Designing a Minibinder Against a Recombinase Domain: Step-by-Step Notes

The target was a recombinase domain-containing protein from Gammaproteobacteria; the sequence used may be one domain of it. The binder was a minibinder of 72 residues, folded as three helices. All structures and outcomes here were computed, and none was measured in an experiment.

Target sequence: MTRTEHQQHRQHVLNLVYPLVKAGWKIPSYQKAVNYLNAKEIRTARGNPWTRKRLFRFLQNAGYSGLWGLKQLDIAPEIASK

Starting binder sequence: SLPQVVIDIATKAIPRMSNRELRRIARVFRRNIRALDRIIDDEGDDSDFVLMLHDMFQHLLDKAERKLRENQ

Co-folded model of the target and the binder:
């Protein structure tokens, strides 16, 4: 996977998780978000199924305070180009 | 939820805090984050409760640190 493909994949994951976080009254649990991604057969960049810890660390590495951080955004998140 | 209540209170309180108070609460948030990282990484507890609590403290820390930068 090239660097561009990797960043596109990370953005794709954020594009799926962000609407899930914004759609409901309450922030979804990590398990619910994980179940959603796995049911859509979206894998990690390494090709693994999502786990709660993997999604948690993914969001931190993307620069957010987890699902709470996404919920607080008014604008859809974008992965930093650097 | 408890994290939302805490974050709502902090959103109102942080703008009125002195830099000394902000540094003090930031230290508390960092301590809790480090403890939770040990629970997650060393004990393997990735329960929704633990992860959401970590998210809460990280969000609180980010708010406090942003205010400190604005005050510079």
């Amino acid at each position: 996977m090239t660097r561009t493909e990797h960043q596109q994949h990370r953005q794709h994951v954020l594009n799926l998780v962000y609407p899930l976080v914004k759609a409901g009254w309450k922030i979804p649990s990590y398990q619910k978000a994980v179940n959603y991604l796995n049911a859509k057969e979206i894998r990690t960049a390494r090709g693994n199924p999502w786990t709660r810890k993997r999604l948690f660390r993914f969001l931190q590495n993307a620069g957010y305070s987890g699902l709470w951080g996404l919920k607080q955004l008014d604008i859809a998140p974008e992965i930093a180009s650097k | 939820s408890l994290p939302q209540v805490v974050i709502d209170i902090a959103t109102k309180a942080i703008p009125r805090m002195s830099n000394r108070e902000l540094r003090r609460i930031a230290r508390v948030f960092r301590r809790n984050i480090r403890a939770l990282d040990r629970i997650i990484d060393d004990e393997g507890d990735d329960s929704d409760f633990v992860l959401m609590l970590h998210d809460m403290f990280q969000h609180l820390l980010d708010k406090a640190e942003r205010k400190l930068r604005e005050n510079q």

The target site combined two kinds of surface. One was basic, with R52, K53 and R57 on helices. The other was largely aromatic and greasy, with Y30, F56, L67 and W68, bordered by the loop residues I27, P28, S29, S65 and G66. In the starting model, binder helix 1 lay against W68 through P3, Q4 and I7. Helix 2 offered D37 and D41 to the basic residues and packed I40 on K53 and F56. The loop residue D46 paired with R52, and helix 3 ran across Y30, F56 and S65. Each step below changed one or two binder residues in the best design so far.

1. The first step joined two helix 3 mutations, D48→N and L51→H. D48 had packed on target S29 and Y30 and hydrogen-bonded to the backbone of Y30 and Q31, while L51 had packed on Y30, R52 and F56. The pair brought a predicted loss, so the starting design stayed the best so far. N48 kept the backbone hydrogen bonds but no longer packed on Y30, and H51 still touched all three of its neighbors. A likely factor is that histidine is more polar than leucine and suits a greasy contact less well, but the two effects cannot be separated.

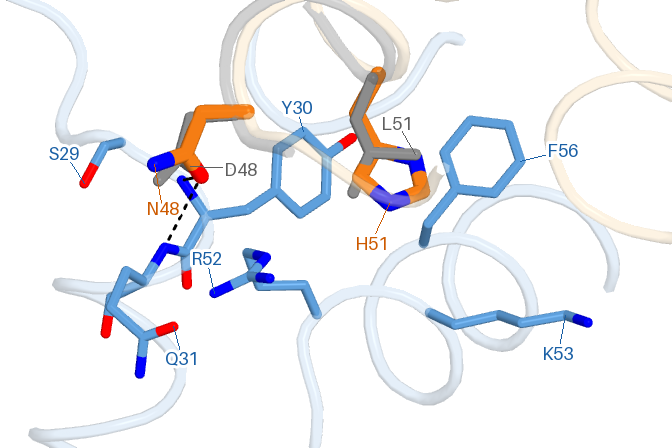
Close-up of D48→N and L51→H near target Y30, Q31, R52 and F56, with the old side chains gray, the new ones orange and the target's residues blue. These views use one predicted model apiece and draw its polar contacts as dashes; the text goes by what most predictions agree on, which may be fewer bonds.

2. Next came D48→L alone, at the same helix 3 position, where D48 hydrogen-bonded to the backbone of Y30 and Q31. The variant was predicted to bind much worse, and it was dropped. The model gave no reliable placement for L48. Leucine's side chain cannot form hydrogen bonds, which probably explains much of the drop.

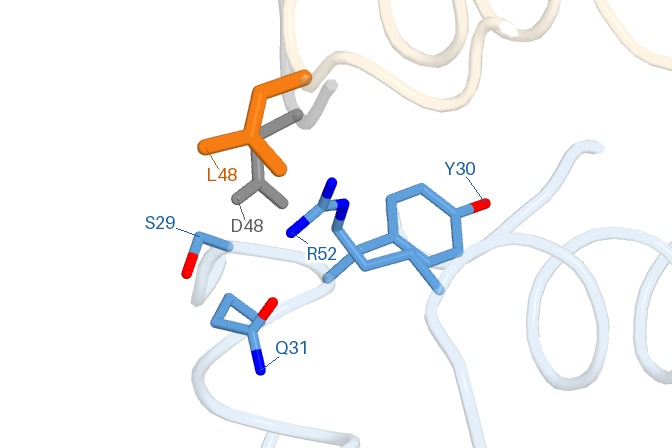
Close-up of D48→L beside target S29, Y30, Q31 and R52.

3. This step paired H54→L with D55→H, neighbors on helix 3. H54 had packed on F56; D55 had hydrogen-bonded to Y30 and packed on Y30, S65 and G66. The result was a large predicted loss, and the best design so far did not change. Neither new side chain could be placed with confidence. Losing the small, acidic D55 beside Y30 may have mattered, though H54→L could share the blame.

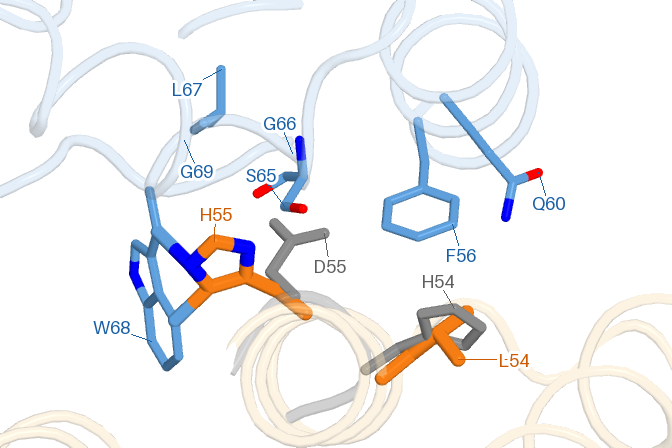
Close-up of H54→L and D55→H near target F56, S65, G66 and W68.

4. D55 was changed again, this time by D55→S, together with D62→I further along helix 3. D55 had the contacts just described, and D62 had hydrogen-bonded to S65. The double mutant was predicted to bind far worse and was not kept. S55 still hydrogen-bonded to Y30 and now packed on W68, but its packing on Y30, S65 and G66 was gone. I62 made only slight contact with S65, as expected of a side chain that cannot hydrogen-bond. Which mutation cost more is unknown.

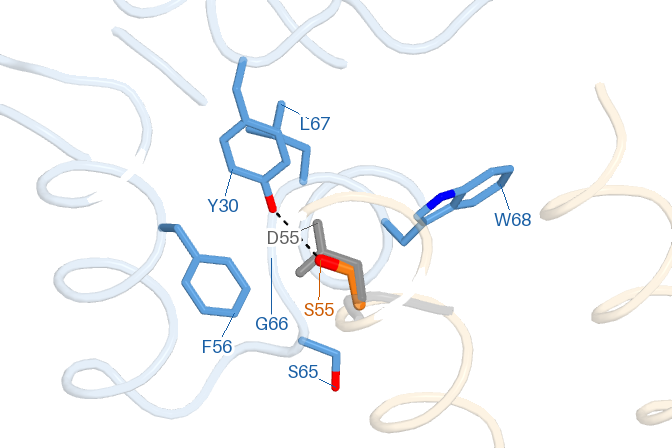
Close-up of D55→S near target Y30, S65, G66 and W68.

5. The next mutation, D37→Q, was on helix 2, where D37 formed a salt bridge with target R57. It caused a steep predicted loss, and D37 was retained. Q37 hydrogen-bonded to Q60 instead. Nearby, I40 gained a hydrogen bond from its backbone to K53 but lost its packing there, D41 lost its salt bridge with K53, and D55 no longer packed on S65. The simplest reading is charge: glutamine is neutral and cannot replace an acid facing arginine.

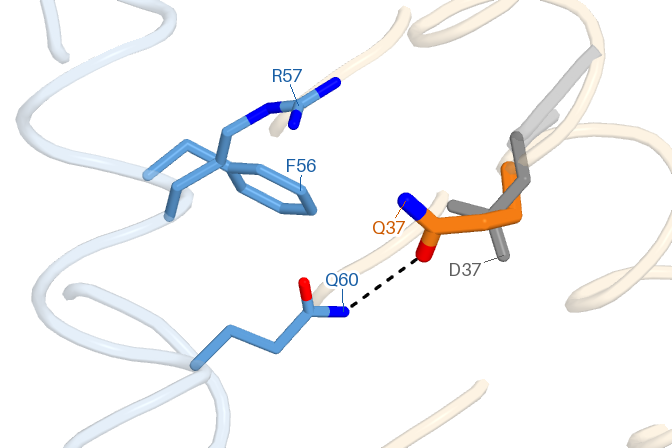
Close-up of D37→Q near target F56, R57 and Q60.

6. L51→A tested the helix 3 leucine by itself. L51 had packed on Y30, R52 and F56. Predicted binding fell sharply, and the mutation was rejected. A51 had no dependable position in the model. Alanine is much smaller than leucine, so it probably left this contact underfilled.

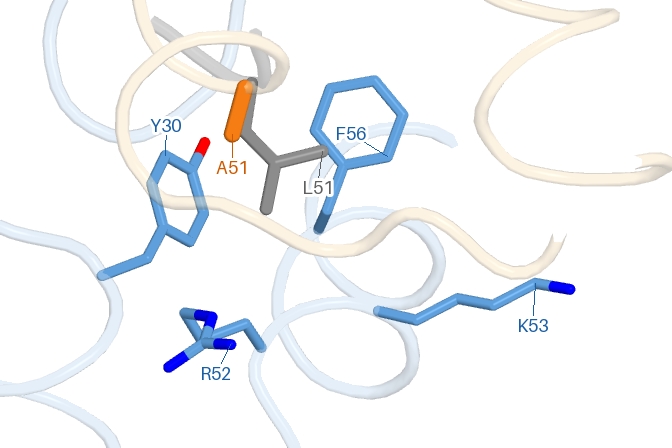
Close-up of L51→A near target Y30, R52 and F56.

7. S1→G altered the first residue of the binder, in the loop before helix 1, where S1 just grazed W68. Predicted binding was essentially unchanged, and the best design so far stayed in place. G1 had no lasting contact with the target. Elsewhere M52 began to pack on I27 while D46 stopped packing on K53. With so little contact at the start, position 1 probably had little to lose.

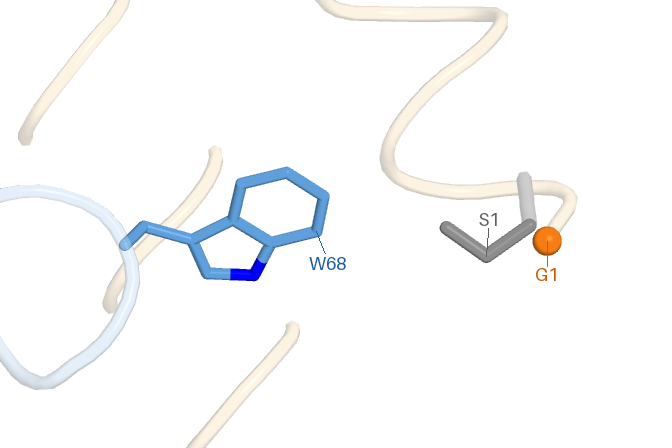
Close-up of S1→G near target W68.

8. Position 51 came up again with L51→R, which put a long, charged side chain where leucine had packed on Y30, R52 and F56. The variant was predicted to bind far worse and was set aside. The model did not settle on a trustworthy position for R51. Placing a positive charge close to R52 and K53 would be expected to cause repulsion.

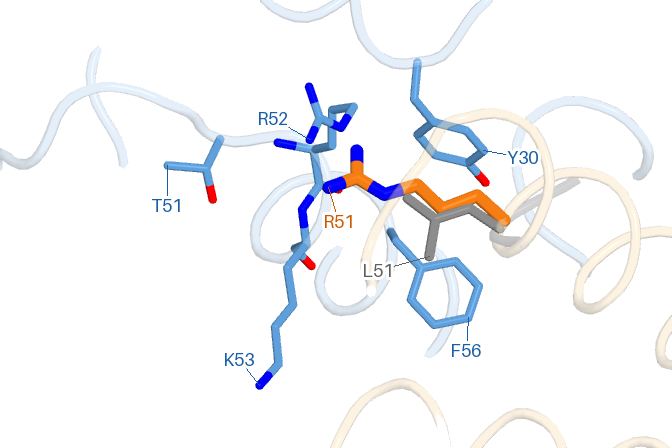
Close-up of L51→R, laid onto the earlier design's pose, near target Y30, R52, K53 and F56.

9. This step combined N32→H on helix 2 with D48→E on helix 3. N32 had no stable contact with the target, whereas D48 packed on S29 and Y30 and hydrogen-bonded to the backbone of Y30 and Q31. Together they gave a predicted gain, and the double mutant became the best design so far. E48 repeated every listed contact of D48, and H32 still touched nothing. The contacts therefore do not explain the gain, or show which mutation produced it. They do show that a longer acid fits at position 48.

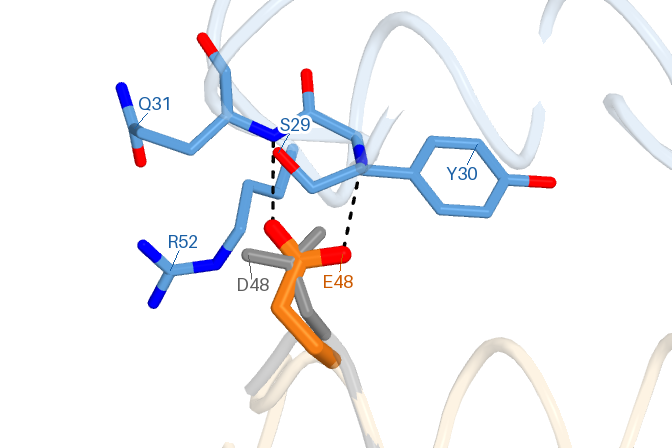
Close-up of D48→E near target S29, Y30, Q31 and R52.

10. H59→D was made on helix 3, where H59 had only light contact with S65 and Q72. The mutant was predicted to bind better and became the best design so far. D59 hydrogen-bonded to W68, packed on it, and made a hydrogen bond from its own backbone to S65. D55 also gained packing on G66 and a hydrogen bond to the backbone of L67. The smaller, acidic side chain probably suited this polar edge beside W68 better than histidine did.

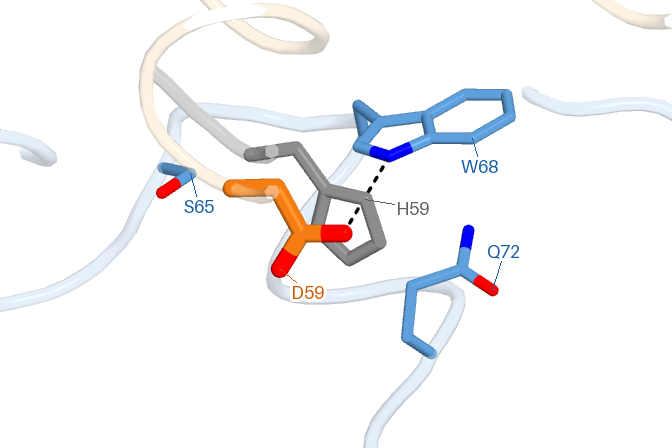
Close-up of H59→D near target S65, W68 and Q72.

11. Two conservative mutations followed: I7→L on helix 1 and V50→I on helix 3. I7 had packed on W68, while V50 had no stable target contact. The pair was predicted to bind worse, and neither was kept. L7 lost its hold on W68, M52 stopped packing there too, and I50 still made no contact. Leucine and isoleucine are equally greasy, so the difference may lie in shape, but V50→I could also have contributed.

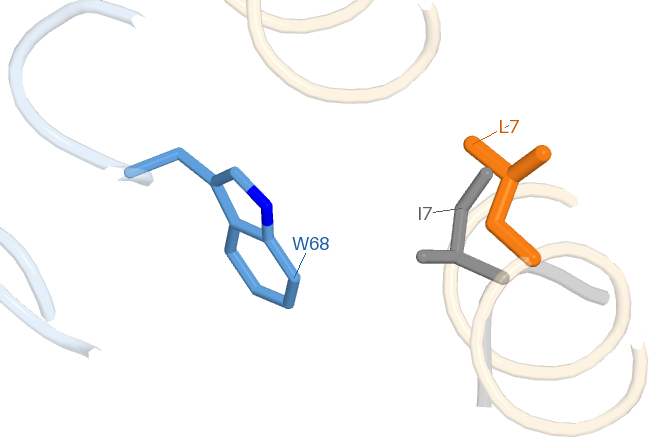
Close-up of I7→L near target W68.

12. I40→G stripped the side chain from a helix 2 residue that had packed on K53 and F56. It brought a large predicted loss, and I40 was kept. G40 could not be positioned reliably. Glycine has no side chain with which to cover F56, and it also tends to loosen helices; either effect could have contributed.

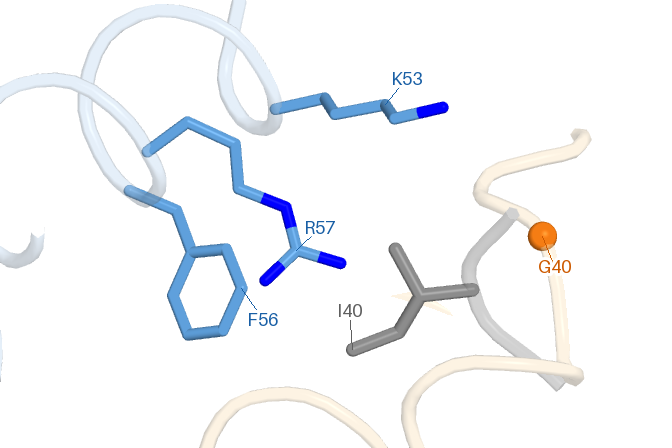
Close-up of I40→G, laid onto the earlier design's pose, near target K53, F56 and R57.

13. L51→I and D55→N were made together on helix 3. L51 still packed on Y30, R52 and F56. D55 now hydrogen-bonded to Y30 and to the backbone of L67, and packed on Y30, F56, S65, G66 and W68. The pair was predicted to bind far worse and was discarded. Neither new residue had a position to rely on. N55 is similar in size to aspartate but uncharged, so the missing charge may have mattered; the share due to I51 is unknown.

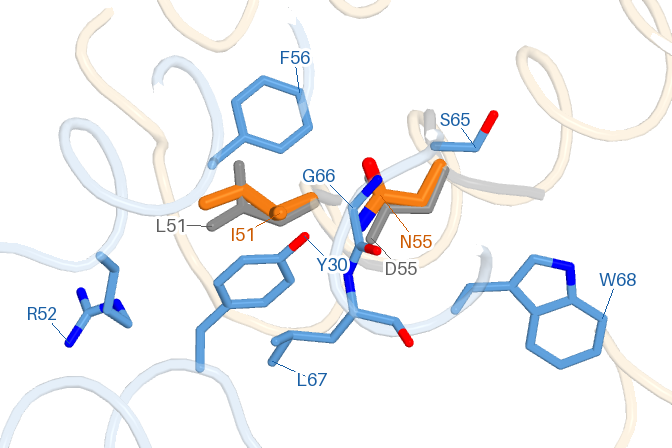
Close-up of L51→I and D55→N, laid onto the earlier design's pose, near target Y30, F56, L67 and W68.

14. This step joined D46→I, in the loop between helices 2 and 3, with Q58→N on helix 3. D46 had formed a salt bridge with R52, packed on it, and hydrogen-bonded to it through its backbone; Q58 had packed on S65. Predicted binding dropped heavily, and the best design so far was unchanged. The model was unsure where either new side chain belonged. Isoleucine cannot form a salt bridge with R52, a likely part of the cost, although Q58→N was not tested separately.

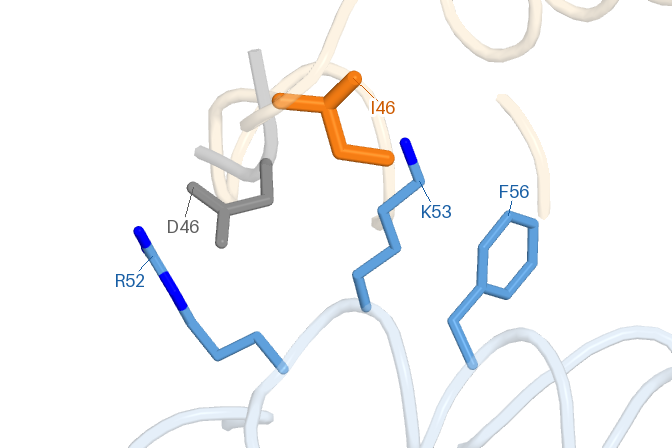
Close-up of D46→I near target R52, K53 and F56.

15. K12→T replaced a helix 1 lysine that had no stable contact with the target. It gave a predicted gain and was carried forward as the best design so far. T12 did not touch the target either. Elsewhere on helix 1, P3 and V6 now packed on W68, while Q4 no longer did. This shift may have helped, but the contacts do not show how position 12 caused it.

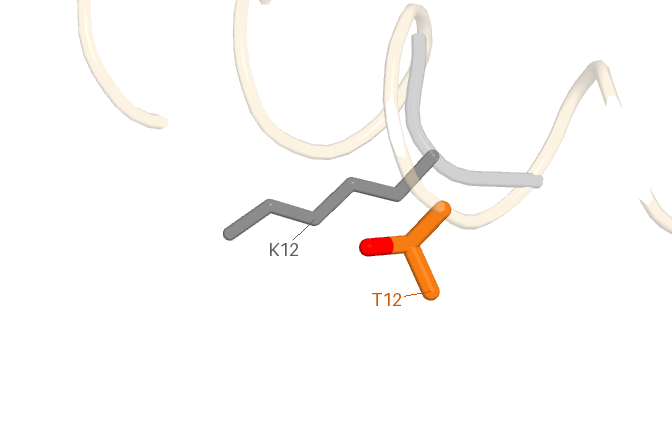
Close-up of K12→T on binder helix 1, with no target residue close enough to be drawn.

16. D8→S was also on helix 1, at a residue with no stable target contact. It was predicted to bind worse, so D8 remained. S8 made no contact either, and nothing at the interface accounts for the loss.

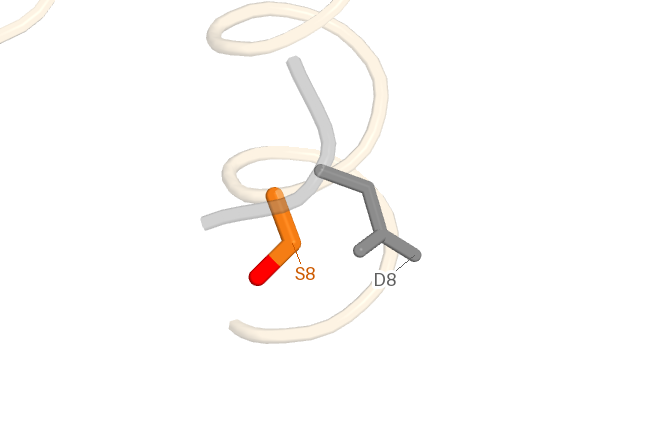
Close-up of D8→S on binder helix 1, with no target residue close enough to be drawn.

The best design overall was therefore the one from step 15, carrying K12→T, N32→H, D48→E and H59→D. It was predicted to bind far better than the start, and its interface was modelled with confidence.

Final binder sequence: SLPQVVIDIATTAIPRMSNRELRRIARVFRRHIRALDRIIDDEGDDSEFVLMLHDMFQDLLDKAERKLRENQ

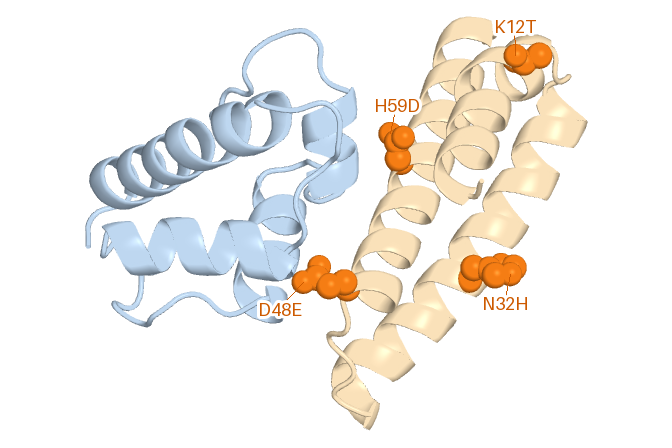
The whole final complex, with the target pale blue, the binder pale orange, and the side chains that differ from the start shown as orange spheres.

What does this target want from a binder? The predictions favor acids facing its basic patch. D37 should stay acidic for R57, D41 pairs with K53 and R57 but was never mutated, and D46 probably matters for R52. Position 48 favors an acid that can reach the backbone of Y30 and Q31; leucine there was costly. Between these acids the predictions favor greasy side chains: I40 over K53 and F56, and L51 over Y30, R52 and F56. At position 51, alanine and arginine each failed alone, while histidine and isoleucine were tried only in losing pairs. D55 also looks worth keeping, since histidine, serine and asparagine all appeared in heavy losses, though always with a second mutation. Near W68, D59 was favored over histidine, and I7 is the safer choice over leucine. What to avoid, then, is neutralizing the acids, shrinking the greasy contacts or placing positive charge beside R52 and K53. Residues away from the interface also deserve testing, because positions 8 and 12 changed the prediction without touching the target.